# Minibinder substitutions against a prolyl endopeptidase

The target was a eukaryotic prolyl endopeptidase, possibly a single domain of the enzyme.

Target sequence: MLALPTLRGGGEYGKAWHQAGTFGNKQNVFDDFQGAAEYLIKEGYTNSSKIAIHGGSNGGLLVAACANQRPDLFRAAVGAVGVMDMLRFHKFTVGHGWCTDYGNPDEKDAFEYISKYSPLHNVPSFEAKSVGIENDHGGFPALLLTTGDHDDRVVPLHSLKLIAEVQHKLGSHPSQKNPLLIRIETKAGHGAGKPTSKVLAEAADVYAYIGWALGATFV

Starting minibinder, 68 residues: MTRKEFIQKVEELIEELIEEFGLTPDDGFLIAIKYDDNGNQKIIVVGMSENSPSLEKQIEYIKKQLNS

This is the structural model for those sequences.
């Protein structure tokens, strides 16, 4: 869908991307998302144990990158149909069309800035003492990845590779107390065309997971 | 609140952000819980995309949510 019409007020996606080879534009979005969490904590509205992040597709990339960079800020992270292998996204299905938005990972400059945030390639480590991984609410955030097994827009390999990497690096460590989960909807694609019952069931599972992680009181 | 009421409230807040800032369901959302002085739960939602407003505008929206 990013090959479609220019967003009003923001300029064209291609235009912003062409200005730059600046990996700083993408990281600025991650920084601002993290900054919103930091603001809420600093001003006393909430704390990191009560913050969850959620996003789909490109927003799934945002969520996973932020969880990797600042696991200390978030109690839970839910990435729906996310673009997680950012070094190879252009090699899967329609992903080559997203190079106008993200850059082409086969080119040196784009590879260098994408490699710094690609979720699959930046999972934190307790052994390396990655920033924020040692924290007081269970290590890496309680993770839920969602995907459909027939997703031909954002192939399931993005989520399958990421959950495998996260579980491998973190899942057996005694300081990792939060769950690291994937939900795979059978006979389902990226989102469009799902039966209403599957859409509602997924939403219920996602928000129940968030509610549980944040300690929401249900009566 | 019930589980259904929690889900409905979060979805309502997300829909408000989509309308207010021109976001889409494929964007990022931060969901936080604040407890008021009486122990009641208040839900805060912040939305983010590559084309969304600056952190300053996000702060303005957060204050608006918390004062409503």
């Amino acid at each position: 869908m990013l090959a479609l019409p220019t967003l009003r007020g923001g300029g064209e996606y291609g235009k912003a991307w062409h200005q730059a080879g600046t990996f700083g534009n993408k990281q600025n979005v991650f920084d601002d998302f993290q900054g919103a969490a930091e603001y809420l904590i600093k001003e006393g509205y909430t704390n990191s144990s009560k913050i969850a992040i959620h996003g789909g597709s490109n927003g799934g990339l945002l969520v996973a990158a932020c969880a990797n960079q600042r696991p200390d800020l978030f109690r839970a992270a839910v990435g729906a149909v996310g673009v997680m292998d950012m070094l190879r996204f252009h090699k899967f299905t329609v992903g080559h069309g997203w190079c106008t938005d993200y850059g082409n990972p086969d080119e040196k400059d784009a590879f260098e800035y994408i490699s710094k945030y690609s979720p699959l390639h930046n999972v934190p480590s307790f052994e390396a003492k990655s920033v924020g991984i040692e924290n007081d609410h269970g290590g890496f955030p309680a993770l839920l990845l969602t995907t459909g097994d027939h997703d031909d827009r954002v192939v399931p390999l993005h989520s399958l590779k990421l959950i495998a990497e996260v579980q491998h690096k973190l899942g057996s460590h005694p300081s990792q107390k939060n769950p690291l989960l994937i939900r795979i909807e059978t006979k389902a694609g990226h989102g469009a065309g799902k039966p209403t019952s599957k859409v509602l069931a997924e939403a219920a599972d996602v928000y129940a997971y968030i509610g549980w992680a944040l300690g929401a009181t249900f009566v | 609140m019930t589980r259904k009421e929690f889900i409905q409230k979060v979805e309502e807040l997300i829909e408000e952000l989509i309308e207010e800032f021109g976001l889409t369901p494929d964007d990022g959302f931060l969901i936080a819980i604040k407890y008021d002085d009486n122990g009641n739960q208040k839900i805060i939602v912040v939305g983010m995309s590559e084309n969304s407003p600056s952190l300053e505008k996000q702060i303005e929206y957060i204050k608006k949510q918390l004062n409503s």

The site on the target comprised a strand (I51 to G56), helical surfaces including F33, L40 and Y207, and loops bearing Y45 and F218. The binder's first strand formed backbone hydrogen bonds with the target's strand, while its two helices covered the flanks.

All structures and binding changes here were computational predictions, not experimental observations. Each mutant was built from, and compared with, the best design so far, called the incumbent.

## 1. L66I

L66I, in the binder's second helix, was predicted to improve binding. Both leucine and isoleucine lay against target Y45, while binder F6 and A32 lost contact with target A216 and I51, respectively. The branch nearer the backbone may have fitted the tyrosine ring better, though the contacts did not explain the gain. This mutant became the incumbent.

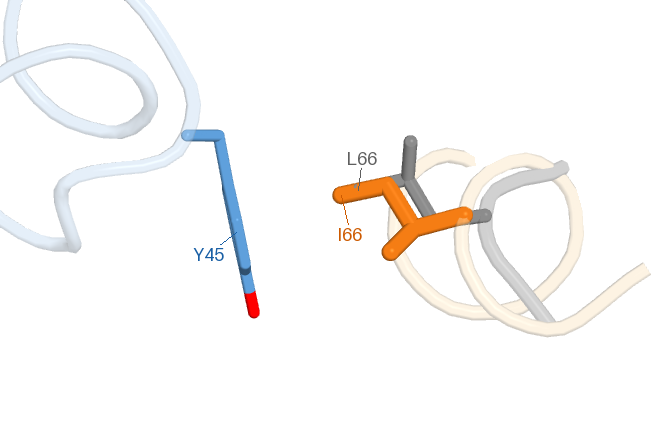
L66I beside target Y45, with the old side chain gray, the new one orange and target residues blue. Dashes in these pictures mark polar contacts in a single prediction; a bond that most other predictions lack is treated as absent in the text.

## 2. G28A and M48A

Together, G28A in the first strand and M48A in the second were predicted to impair binding. The added methyl at 28 pressed on target F33, G59 and L62, which glycine had only grazed. Shortening M48 gave up target D32 and L62, leaving F33. Crowding at one position or lost coverage at the other could have been responsible, and neither substitution was kept.

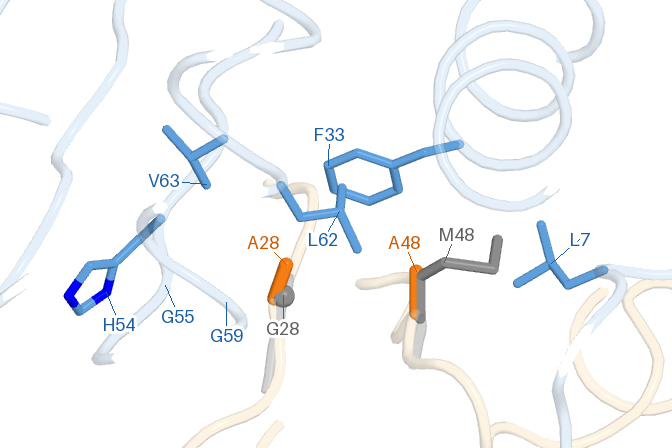
G28A and M48A near target F33, G59 and L62.

## 3. I62F

The model predicted that I62F, in the second helix, would impair binding. Isoleucine had rested on target Y39 and L40, whereas phenylalanine met target L2, L4 and Y45. The ring was perhaps too bulky for the original hydrophobic niche, and its new partners apparently did not compensate. I62 stayed.

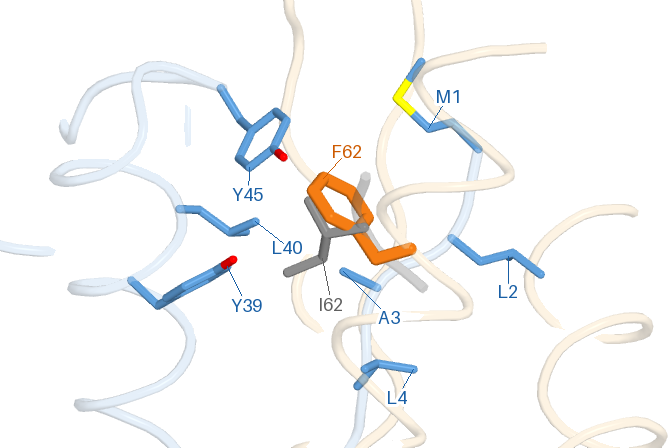
I62F with target L2, L4, Y39, L40 and Y45.

## 4. I44M

Binding was predicted to be impaired by I44M, in the second strand. The side chain traded target L40 for Y45, and binder E50 lost its hydrogen bond to target N58. Methionine is more flexible than isoleucine and less inclined to form strands, so it may have supported this region less well. The incumbent stood.

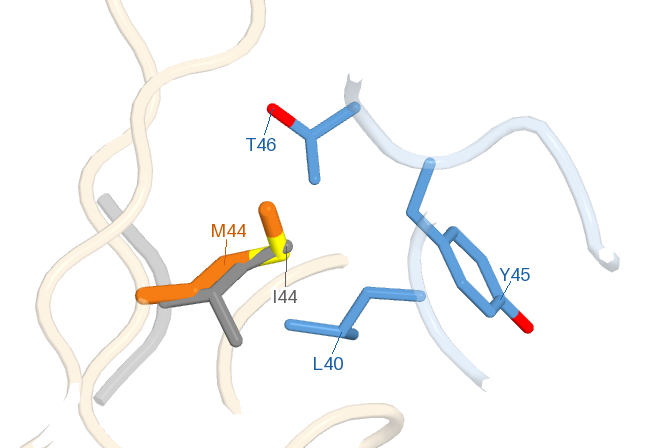
I44M near target L40, Y45 and T46.

## 5. I66K

I66K, in the second helix, was predicted to impair binding severely. Lysine gave up the contact with target Y45 and found no lasting partner. Farther away, binder E50 lost its salt bridge to target K26 and its hydrogen bond to target N58. A charged, flexible chain seemed a poor replacement for a compact hydrophobic one beside the ring, and I66 was retained.

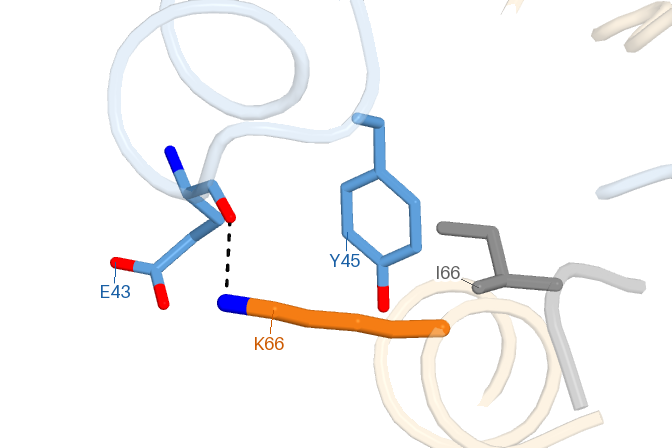
I66K with target E43 and Y45.

## 6. R3E

Reversing a charge in the first helix with R3E was predicted to improve binding. Arginine and glutamate both leaned on target F218. Binder F6 gained target A216 and binder L55 gained target D32, while binder M48 lost target L62. No new salt bridge accounted for the result, although glutamate near the start of a helix can stabilize it. The mutant became the incumbent.

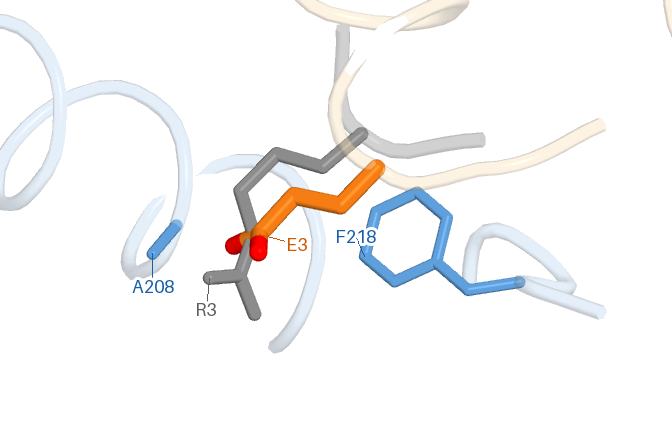
R3E near target A208 and F218.

## 7. G28A

On its own, the first-strand substitution G28A was predicted to impair binding. Alanine bore against target F33 and L62, where glycine had made only glancing contact. The binder shifted, and its D26 lost a backbone hydrogen bond to target G56. Even a methyl group appeared to interfere with the close approach of the backbones, so glycine was kept.

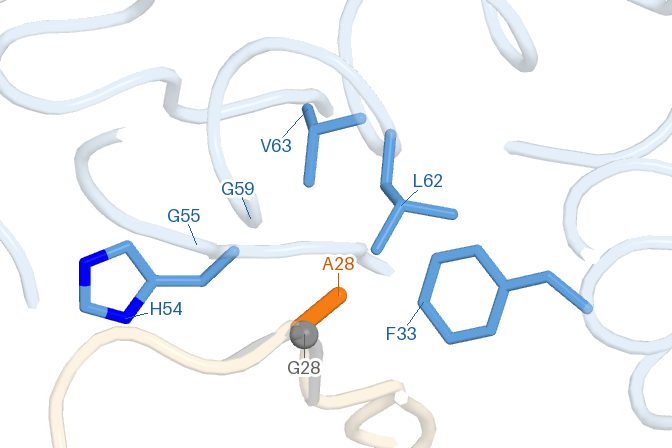
G28A among target F33, H54, G55, G59 and L62.

## 8. G28A and I66L

Combining G28A with the second-helix reversion I66L was predicted to impair binding greatly. Alanine now met target G59 and L62, the binder again moved, and the bond from binder D26 to target G56 was again lost. Leucine touched target M1 as well as Y45. Earlier comparisons had favored both G28 and I66, so both substitutions plausibly contributed. Neither was carried forward.

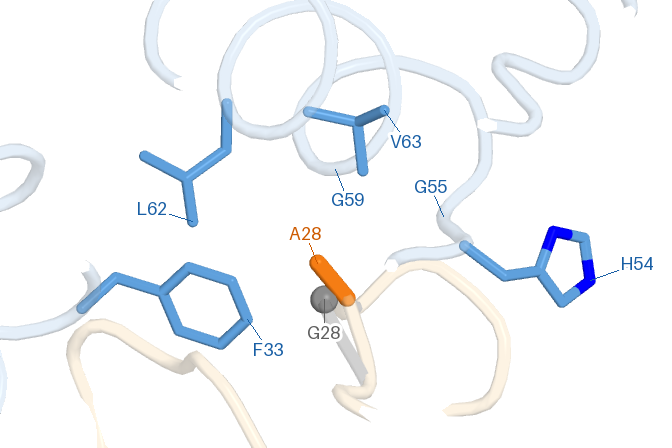
G28A with target F33, G59 and L62.

## 9. E3D and A32L

E3D in the first helix and A32L in the first strand were jointly predicted to impair binding sharply. Aspartate kept glutamate's contact with target F218. Leucine pushed against target Y45, T46 and I51, in a spot where alanine had only brushed the surface, and binder L30 lost target A36 and I51. Overfilling beside the paired strands was a plausible cause, but the substitutions were not tested separately. Both were dropped.

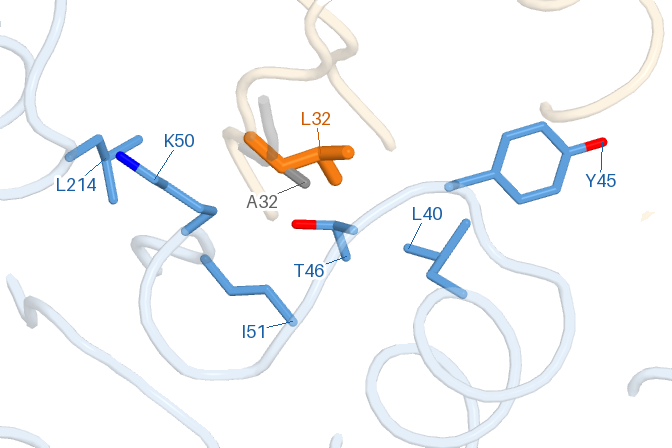
A32L among target L40, Y45, T46 and I51.

## 10. M1R

At the binder's N-terminus, M1R was predicted to impair binding markedly. Methionine had formed a backbone hydrogen bond with target V219, whereas arginine held no consistent contact. The binder settled differently, its E3 leaving target F218 and its D26 losing the bond to target G56. Since the original bond involved only backbone atoms, the side chain's role was unclear. M1 remained.

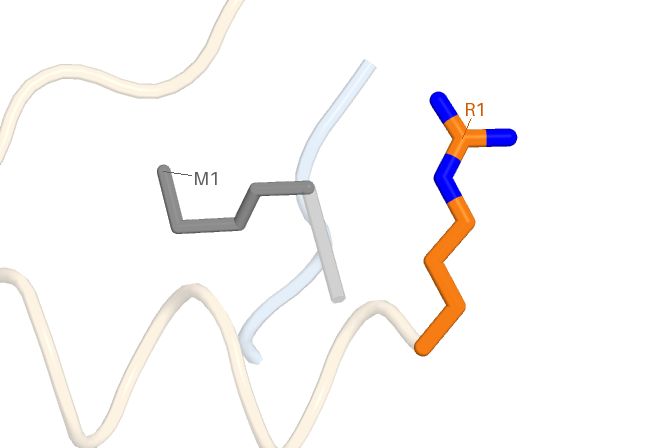
M1R, with the old binder superimposed on the new pose and no target residue near enough to draw.

## 11. S49G and I66L

The loop substitution S49G, paired with I66L in the second helix, was predicted to impair binding. Serine had lacked a regular partner, and glycine only skimmed target V29. Leucine stayed on target Y45, but the bond from binder D26 to target G56 disappeared. The result agreed with the earlier preference for I66, though a looser loop could also have mattered. The incumbent was unchanged.

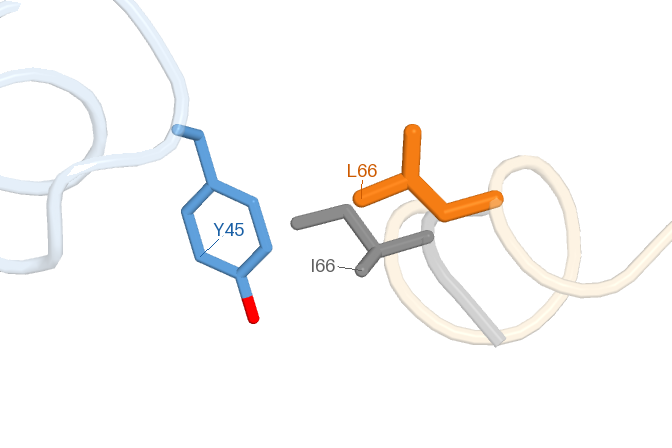
I66L beside target Y45.

## 12. F29L

F29L, in the first strand, was predicted to impair binding substantially. Leucine preserved the backbone hydrogen bond to target H54 and added side-chain contact with it. However, binder I44 lost target L40 and binder M48 lost target V29. The aromatic ring may have helped hold the binder's strands in shape, a role that target contacts alone would not reveal. F29 was kept.

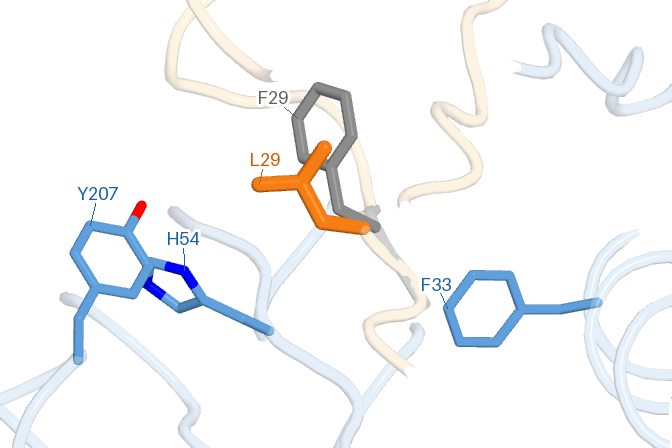
F29L with target F33, H54 and Y207.

## 13. L17V and L30I

L17V in the first helix and L30I in the first strand were together predicted to improve binding. Neither residue at 17 engaged the target consistently. At 30, isoleucine retained target F33, A36 and A37 but released I51 and I53, so the gain did not reflect wider contact. Isoleucine's strand preference or a repacked binder core might have helped, but neither substitution could be credited alone. Both entered the incumbent.

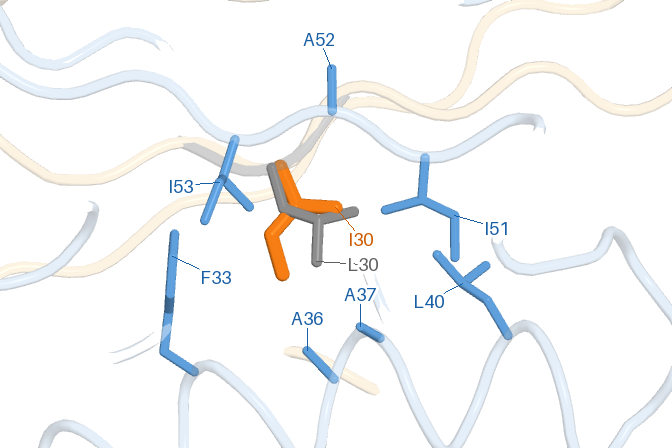
L30I near target F33, A36, A37, I51 and I53.

## 14. E11S

E11S, in the first helix, was predicted to leave binding essentially unchanged. Glutamate had lain against target Y207, which the shorter serine hardly reached. That contact seemed dispensable, perhaps because hydrophobic neighbors on the helix also covered the ring. The incumbent kept E11.

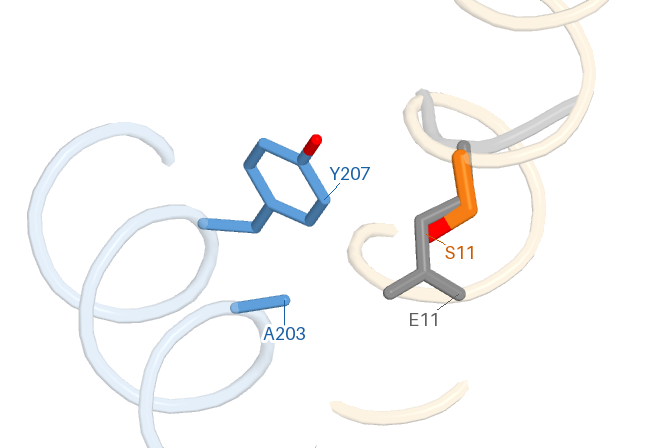
E11S near target A203 and Y207.

## 15. D27E

Lengthening the loop residue before the first strand with D27E was predicted to impair binding. Both acids only grazed target H54, G55, G56 and G59, while binder F6 lost target I210. The local contacts offered no explanation, although aspartate often suits tight turns better. D27 was retained.

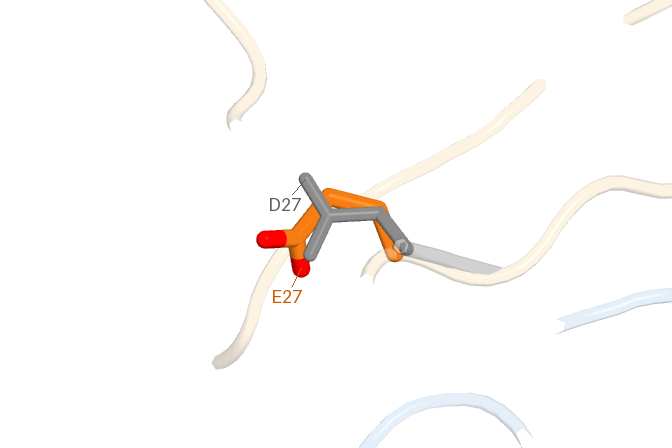
D27E, with no target residue close enough to be shown.

## The final design

The best design was mutant 13, carrying R3E, L17V, L30I and L66I. Its predicted binding was greatly improved over the start, and its interface was modelled with confidence.

Final sequence: MTEKEFIQKVEELIEEVIEEFGLTPDDGFIIAIKYDDNGNQKIIVVGMSENSPSLEKQIEYIKKQINS

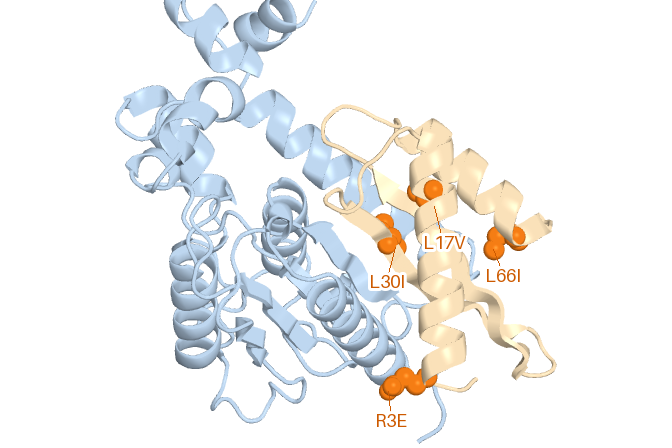
The final complex, with the target pale blue, the binder pale orange and the side chains that differ from the start as orange spheres.

## What the predictions favored

The favored interface centered on backbone hydrogen bonds from binder D26, F29, I31 and I33 to target G56, H54, A52 and K50, respectively. Nearby, the predictions preferred glycine at binder position 28 and phenylalanine at 29, and possibly a small residue at 32. Binder I30, adopted together with V17, covered target F33, A36 and A37.

On one flank, branched aliphatic side chains suited target Y39, L40 and Y45, with isoleucine preferred at binder positions 44, 62 and 66. On the other, hydrophobic binder F6, I7, V10 and I14 covered target Y207, while position 11 tolerated serine. Binder E50 supplied polar links to target K26 and N58. Glutamate was favored over arginine at binder position 3, and M1 and D27 were best left in place.

The predictions argued against added bulk at binder positions 28 and 62, lysine at 66 and arginine at 1. New contacts often accompanied impaired predicted binding, whereas the favored substitutions left the backbone pairing intact.